# Fitting an antibody to a Fis-like protein

How can an antibody cover a largely helical surface where oily side chains lie among charged ones? Burying hydrocarbon is generally favorable, but taking water away from a nearby charge carries a cost unless a polar partner replaces it. This is the problem posed by our target, a putative Fis-like DNA-binding protein from Gammaproteobacteria. All structures and binding outcomes here are computational predictions, and none has been measured.

Target sequence: MNTAEALMADAPIELTSPITEPTPAASQNQSLRDCVEQAMSNYFKHLDGQSVSAVYDLVMAEVEAPMLEVVMKYTRHNQTKAAQVLGLNRGTLRKKLKQYGLL

Starting antibody Fv: VH: QVQLQESGPGLVKPSETLSLTCTVSGGSIISSGAKWGWIRQPPGKGLEWIGSINPFLIASYNPSLKSRVTISVDTSKNQFSLKMNSMTAADTAVYYCARVGFRTEDDGTIIYPHALDYWGQGTLVTVSS VL: QSALTQPPSVSGAPGQRVAISCTGSSALLEFDYPIHWYQQLPRTAPKLLIYGKDKRASGVPDRFSGSQSGTSASLVITGLQPEDEADYFCQSLLNSRGTLVFGTGTKVTVL

Structure prediction before any mutation:
């Protein structure tokens, strides 16, 4: 078990560094919740007293961009169907796609 | 204005480890929301992405290099570093550090999170016996 | 095989139009990611030229324009000037895991 502090307490999740192109990390006993908690814990641990703001936007961007990308691929770039799958209106979806450089 | 500067040895012997550091000024590595990357260019050749590290300190590497490359951050010095093991003559190149994530001048919003908007000047690393 | 392929060189006389293709491999690229372009003047670091398919970076003359369709892109220089003699690289994201790829590079020669 490597980097135990990077792993969730109850499940042995092995993350090796460097991690480059993992085949779906979620299929290896690693939940999305665990990934977000681990990433945020590491972020705050390494701040070393620096002031931060906008952490919400930082974290949401890391989650939203890959989510939109996968849904767009799943719907073969059909924005109307992608909006339906995500539960967003098309205008909101288009704004997010532009925000993350996917449109 | 963000500025990046590479530092490290210009000469490395075969089989030894290259260690380079990029010092960032005019912006914080950890709090900026950008990624930070290393790119190399053999003399007269094209650009090769080596790897990048994200704000959560998780690195992505070029699959062809991943077995011998490590990128790390020293937040107290606002620096990020490259270590590359088992150097050979084929690794002779100019090494650049760069910021990954195009950022608007007005509010610092990151758009196009995989575009490289600031580059260091580059440092030549020669691998010679 | 490269994920983004460019012609090795193109040339033109001053005032002419040149175009540089960047052909993406649909087998290797996991999505139609925006393609960016960099200019590298002799013995200097690359500089961002075109981002997000068709937008010029700050200070870039309007004689430079980009376009993209699917995974393939084009950089066009109109009114070619001697100072445009440089290497040009396209670049994109290979996959959602953050793998970056550069095109094979094109040397532009002004005759």
């Amino acid at each position: 078990m490597n980097t135990a502090e990077a792993l969730m307490a109850d499940a042995p999740i092995e993350l090796t560094s460097p991690i480059t192109e993992p085949t779906p990390a979620a299929s290896q006993n690693q939940s999305l919740r665990d990934c977000v908690e681990q990433a945020m814990s590491n972020y705050f641990k390494h701040l070393d007293g620096q002031s931060v703001s906008a952490v919400y936007d930082l974290v949401m961007a890391e989650v939203e961009a890959p989510m939109l990308e996968v849904v767009m691929k799943y719907t073969r770039h059909n924005q109307t169907k992608a909006a339906q799958v995500l539960g967003l209106n098309r205008g909101t979806l288009r704004k997010k796609l532009k925000q993350y450089g996917l449109l | 204005q963000v500025q990046l500067q590479e530092s490290g040895p210009g000469l490395v012997k075969p089989s030894e480890t290259l260690s380079l550091t990029c010092t960032v000024s005019g912006g914080s590595i950890i709090s900026s929301g950008a990624k930070w990357g290393w790119i190399r260019q053999p003399p007269g050749k094209g650009l090769e992405w080596i790897g990048s590290i994200n704000p959560f300190l998780i690195a992505s590497y070029n699959p062809s290099l991943k077995s011998r490359v490590t990128i790390s951050v020293d937040t107290s010095k606002n620096q990020f570093s490259l270590k590359m093991n088992s150097m050979t003559a084929a690794d002779t190149a100019v090494y650049y550090c760069a910021r990954v994530g195009f950022r608007t001048e007005d509010d610092g919003t990151i758009i196009y999170p995989h575009a490289l908007d600031y580059w260091g000047q580059g440092t030549l690393v020669t691998v010679s016996s | 095989q490269s994920a983004l392929t460019q012609p090795p060189s193109v040339s033109g006389a001053p005032g002419q139009r040149v175009a540089i293709s960047c052909t993406g491999s649909s087998a290797l690229l996991e999505f139609d990611y925006p393609i960016h372009w960099y200019q590298q003047l002799p013995r200097t670091a690359p500089k961002l030229l075109i981002y997000g398919k068709d937008k010029r970076a700050s200070g870039v003359p309007d004689r430079f324009s980009g376009s993209q369709s699917g995974t393939s892109a084009s950089l066009v220089i109109t009114g070619l000037q001697p100072e445009d003699e440089a290497d040009y690289f396209c670049q994109s994201l290979l996959n959602s895991r953050g793998t970056l790829v550069f095109g094979t590079g094109t040397k532009v020669t002004v005759l």

Numbering runs sequentially along each chain, without an antibody numbering scheme. At the outset, heavy-chain CDR-H1 and CDR-H2 meet the target around Y43 and L58, while light-chain CDR-L1 lies near target E69, M72 and H77. Each design is built on the current lead and compared with it, beginning with this Fv.

## 1. Heavy-chain Y112R and light-chain N95S

Q: What happens with heavy-chain Y112R in CDR-H3 and light-chain N95S in CDR-L3?

A: The design ranks higher and becomes the current lead. Where tyrosine rested against target G101, arginine forms a salt bridge with target D57 and backbone hydrogen bonds with target Q99 and G101. The pose shifts, and light-chain S96 gains a hydrogen bond to target E69. Light-chain position 95 has no lasting contact before or after, but the two swaps' effects cannot be separated.

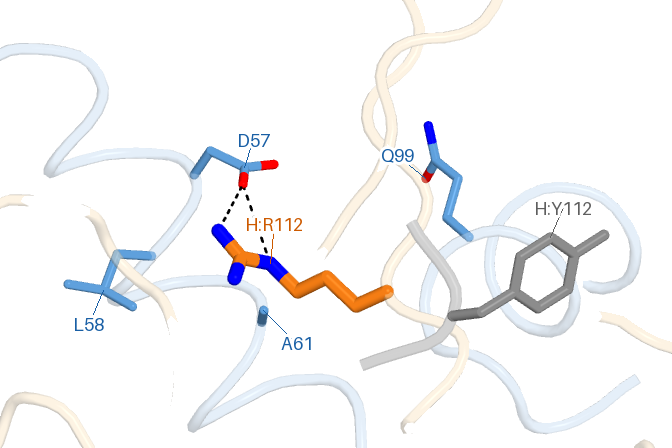
Heavy-chain Y112R, with the old side chain in gray, the new in orange, and target D57, L58, A61 and Q99 in blue. The close-ups each come from a single predicted structure, whose polar contacts are dashed; the text goes by what most predictions agree on, which may be fewer bonds.

## 2. Heavy-chain S31Y/L57N

Q: How does heavy-chain S31Y/L57N, spanning CDR-H1 and CDR-H2, fare?

A: It scores far below the current lead and is dropped. Tyrosine leans on target V52 and S53, where serine only grazed the surface. Asparagine gives up leucine's contact with target H46, and in the shifted pose heavy-chain R112 loses its salt bridge. Added bulk, lost hydrophobic contact or both may be responsible.

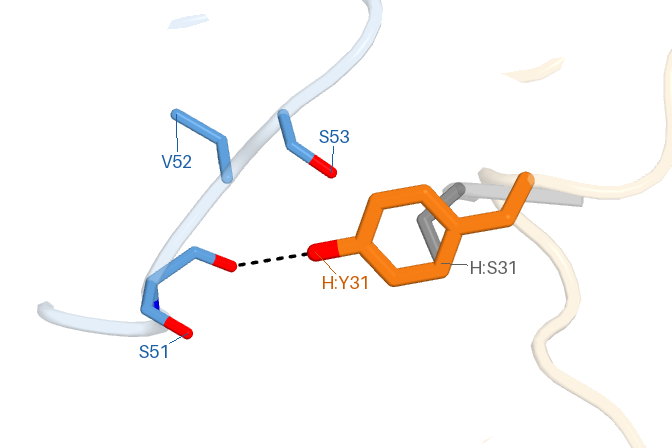
Heavy-chain S31Y beside target S51, V52 and S53.

## 3. Heavy-chain R112K

Q: What does exchanging one positive side chain for another, heavy-chain R112K, do?

A: The swap is predicted to destabilize the complex, so arginine stays. The pose moves, and lysine keeps neither the salt bridge to target D57 nor the backbone bonds to target Q99 and G101. Positive charge alone seems insufficient to seat this part of CDR-H3.

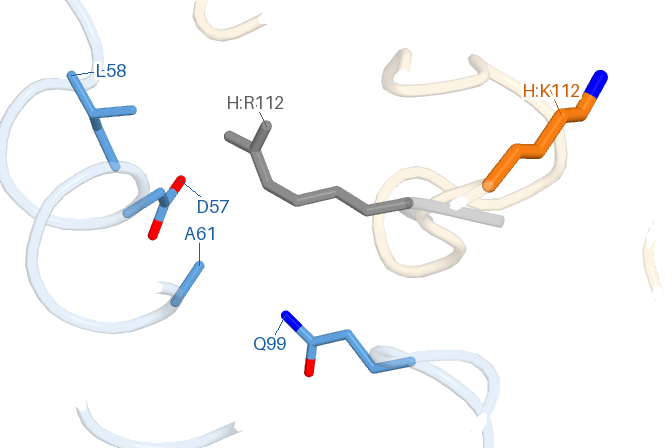
Heavy-chain R112K with target D57, L58, A61 and Q99.

## 4. Heavy-chain S31N

Q: Where does an amide in CDR-H1, heavy-chain S31N, leave the design?

A: It ranks lower, and serine is retained. Asparagine replaces a glancing touch with a hydrogen bond to the backbone of target S51 and contact with target V52. Across the interface, however, light-chain S96 loses its bond to target E69. The local gain may not repay that loss and the cost of stripping water from an amide.

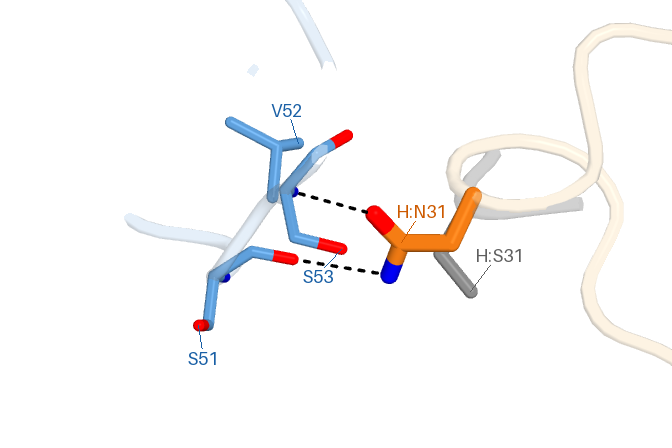
Heavy-chain S31N near target S51, V52 and S53.

## 5. Heavy-chain I111P and light-chain F31Y

Q: What follows from heavy-chain I111P in CDR-H3 together with light-chain F31Y in CDR-L1?

A: The calculation disfavors the pair, and neither is kept. Proline loses isoleucine's contact with target Q99, the pose shifts, and the heavy-chain R112 salt bridge disappears. The light-chain ring still meets target M72 and H77 but trades target L102 for K73. Proline may constrain the loop awkwardly, or the new hydroxyl may suit an oily patch poorly.

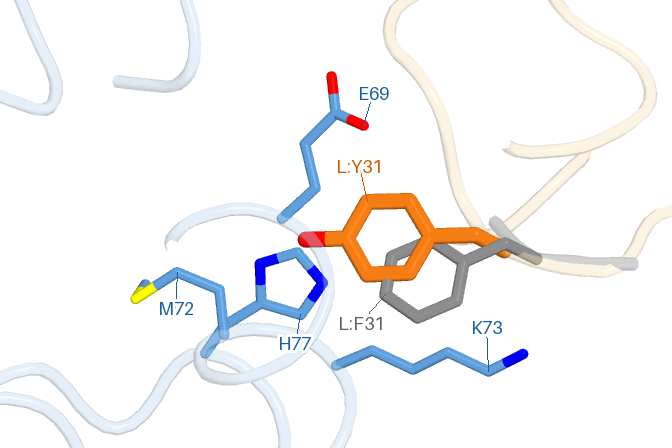
Light-chain F31Y among target E69, M72, K73 and H77.

## 6. Heavy-chain F56P

Q: How does the complex respond to heavy-chain F56P in CDR-H2?

A: This design scores below the current lead and is set aside. Phenylalanine spans target A39, Y43, L58, V59 and E62, whereas proline reaches only the first two. Heavy-chain N54 gains a hydrogen bond to target E62, but heavy-chain R112 loses its salt bridge. This mostly hydrophobic patch appears to want a broad, nonpolar ring.

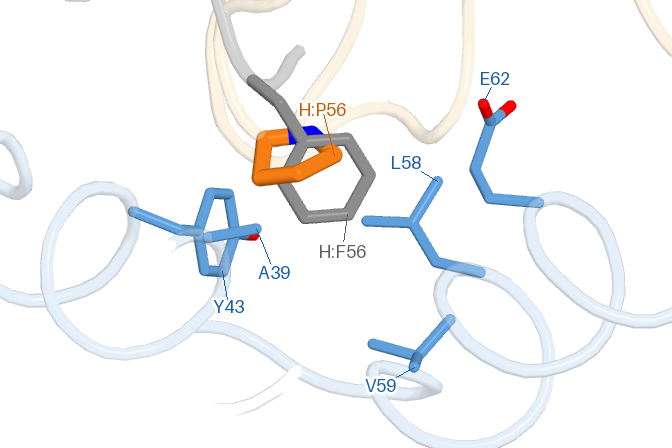
Heavy-chain F56P with target A39, Y43, L58, V59 and E62.

## 7. Heavy-chain K35S/R112W

Q: What if heavy-chain K35S/R112W removes a positive charge from both CDR-H1 and CDR-H3?

A: The ranking hardly moves, and the current lead stands. Heavy-chain position 35 has no persistent contact either way. Tryptophan keeps the backbone bond to target Q99 but loses the links to target D57 and G101. Meanwhile, heavy-chain D106 gains a salt bridge with target K98, which may compensate.

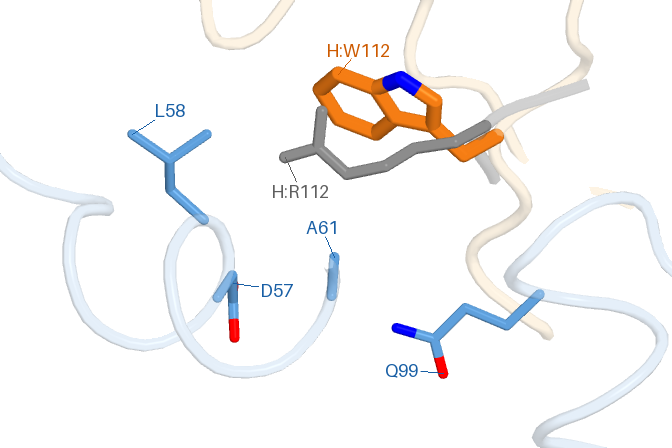
Heavy-chain R112W alongside target D57, L58, A61 and Q99.

## 8. Heavy-chain G101M and light-chain Y33R

Q: What comes of heavy-chain G101M in CDR-H3 plus light-chain Y33R in CDR-L1?

A: Together they are predicted to stabilize the complex, and both carry forward. Tyrosine offered target E69 a hydrogen bond and also touched target L102; arginine answers the glutamate's charge with a salt bridge. Heavy-chain position 101 makes no sustained contact as either residue. The pose shifts, bringing heavy-chain F102 against target L58 and breaking the salt bridge between heavy-chain R112 and target D57. The new charge pair plausibly helps, though methionine could act indirectly.

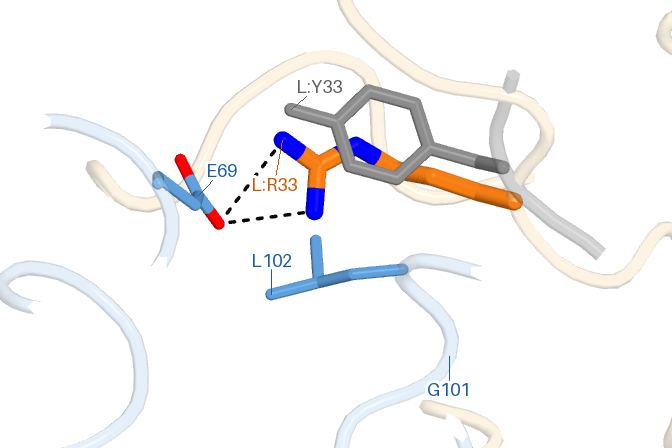
Light-chain Y33R with target E69, G101 and L102.

## 9. Heavy-chain G33S

Q: What is the effect of adding a small side chain to CDR-H1 with heavy-chain G33S?

A: The design scores about level and is not adopted. Glycine skims target L58, while serine finds no regular partner. Heavy-chain R112 regains its salt bridge as heavy-chain I111 loses packing against target Q99 and Y100, changes that may cancel.

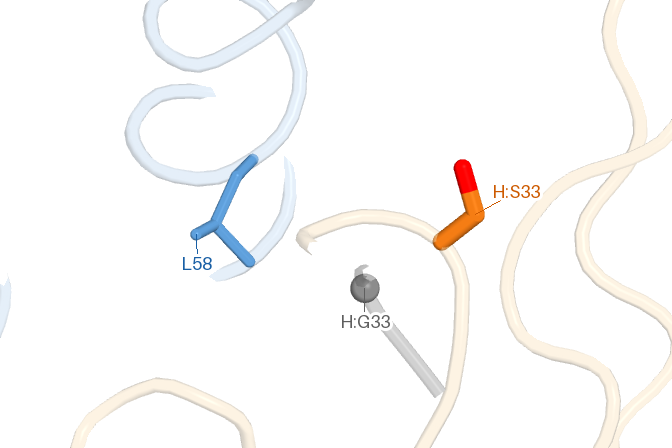
Heavy-chain G33S and target L58.

## 10. Light-chain E30S

Q: How does removing an acid from CDR-L1, light-chain E30S, play out?

A: The calculation has no clear preference, so glutamate remains. It forms a salt bridge with target K73 but also sits near the negative target E69. Serine only brushes target K73 and H77, perhaps shedding attraction and repulsion in similar measure.

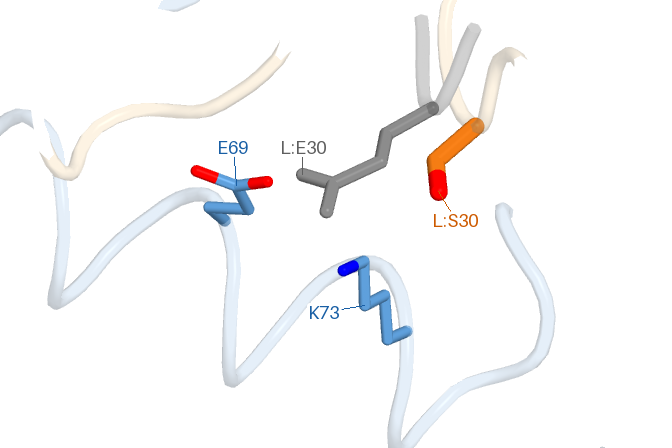
Light-chain E30S near target E69 and K73.

## 11. Heavy-chain I30Y/F56Y

Q: What do tyrosines in CDR-H1 and CDR-H2, heavy-chain I30Y/F56Y, bring?

A: The pair ranks lower and is discarded. Heavy-chain Y30 adds contact with target H46 but loses the backbone hydrogen bond to target Y43. Heavy-chain Y56 retains target A39 and Y43 while letting go of L58, V59 and E62, just as proline did. Its hydroxyl may be hard to bury, although either swap could cause the decline.

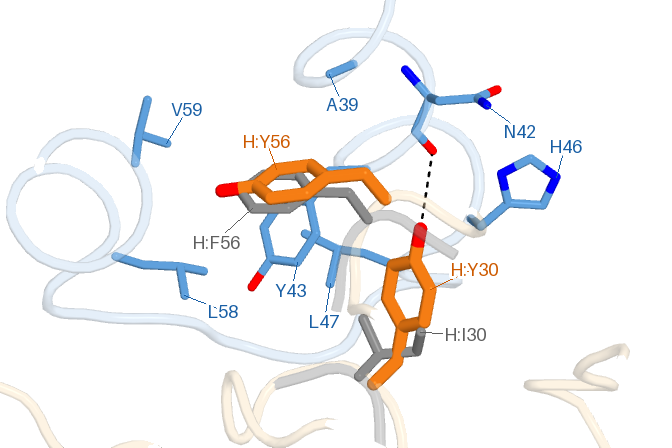
Heavy-chain I30Y/F56Y with target residues including Y43, H46, L47, L58 and V59.

## 12. Light-chain R33Q

Q: What happens when light-chain R33Q puts a neutral amide in CDR-L1?

A: It is disfavored by the calculation, and arginine stays. The salt bridge with target E69 becomes an ordinary hydrogen bond. Because this swap stands alone, it suggests that the positive charge itself is useful here.

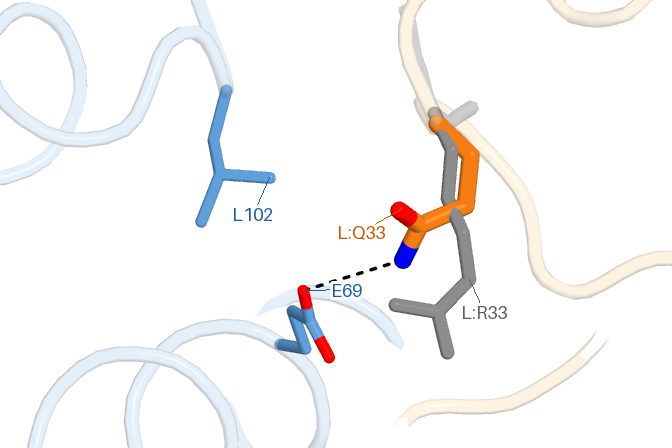
Light-chain R33Q beside target E69 and L102.

## 13. Light-chain P34L/S96Y

Q: How do larger side chains in CDR-L1 and CDR-L3, light-chain P34L/S96Y, compare?

A: They rank roughly alongside the current lead, which is unchanged. Leucine touches target G101 as proline did, while tyrosine loses serine's hydrogen bond to target E69 and finds no stable replacement. The contacts do not explain why that loss is tolerated.

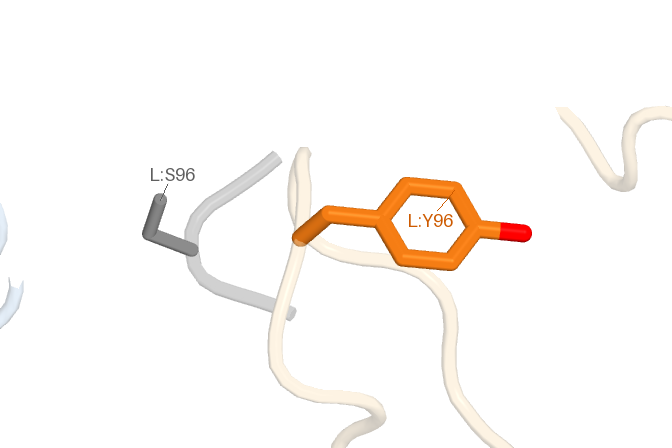
Light-chain S96Y, with no target residue near enough to be drawn.

## 14. Heavy-chain R112Y

Q: What does heavy-chain R112Y, restoring the starting residue in CDR-H3, do now?

A: It scores above the current lead and replaces it. By this stage arginine has lost its salt bridge and merely grazes target A61. Tyrosine lies against target A61 and Y100 and makes a backbone hydrogen bond with target Q99. The contrast with design 1 may reflect the altered pose, or that earlier gain may owe something to light-chain N95S.

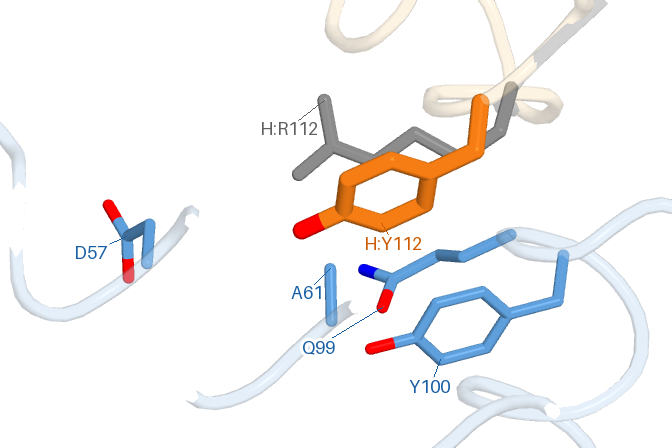
Heavy-chain R112Y with target D57, A61, Q99 and Y100.

## The resulting antibody

Design 14 is the best overall, ranking far above the start with a confidently predicted interface. It carries heavy-chain G101M and light-chain Y33R/N95S, with heavy-chain position 112 back at tyrosine.

Final antibody Fv: VH: QVQLQESGPGLVKPSETLSLTCTVSGGSIISSGAKWGWIRQPPGKGLEWIGSINPFLIASYNPSLKSRVTISVDTSKNQFSLKMNSMTAADTAVYYCARVMFRTEDDGTIIYPHALDYWGQGTLVTVSS VL: QSALTQPPSVSGAPGQRVAISCTGSSALLEFDRPIHWYQQLPRTAPKLLIYGKDKRASGVPDRFSGSQSGTSASLVITGLQPEDEADYFCQSLLSSRGTLVFGTGTKVTVL

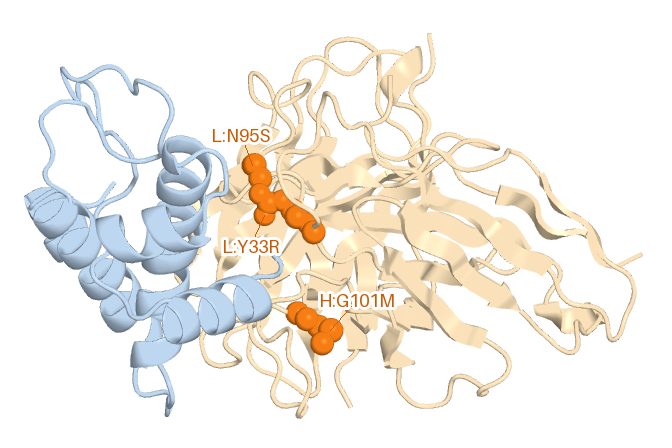
The whole final complex, with the target in pale blue, the antibody in pale orange, and side chains that differ from the start as orange spheres.

## What this target wants

The predictions favor nonpolar rings on the oily patches. Heavy-chain F56 covers target Y43, L58 and V59, with heavy-chain I30 nearby on target Y43 and L47. Light-chain F31 covers target M72, H77 and L102.

They also favor a positive side chain, arginine, at light-chain position 33, opposite target E69. In the final pose, heavy-chain I111 and Y112 bond backbone to backbone with target Q99, and tyrosine is preferred to arginine against target A61 and Y100. Heavy-chain R103 supplies the salt bridge to target D57.

The calculations argue against proline at heavy-chain position 56, glutamine at light-chain position 33, and enlarging heavy-chain S31. Heavy-chain I30Y, F56Y, L57N and I111P and light-chain F31Y also merit caution, though each appears only in a paired swap. Above all, the predictions reward side chains that suit the present pose, so an earlier choice is worth revisiting when the antibody shifts.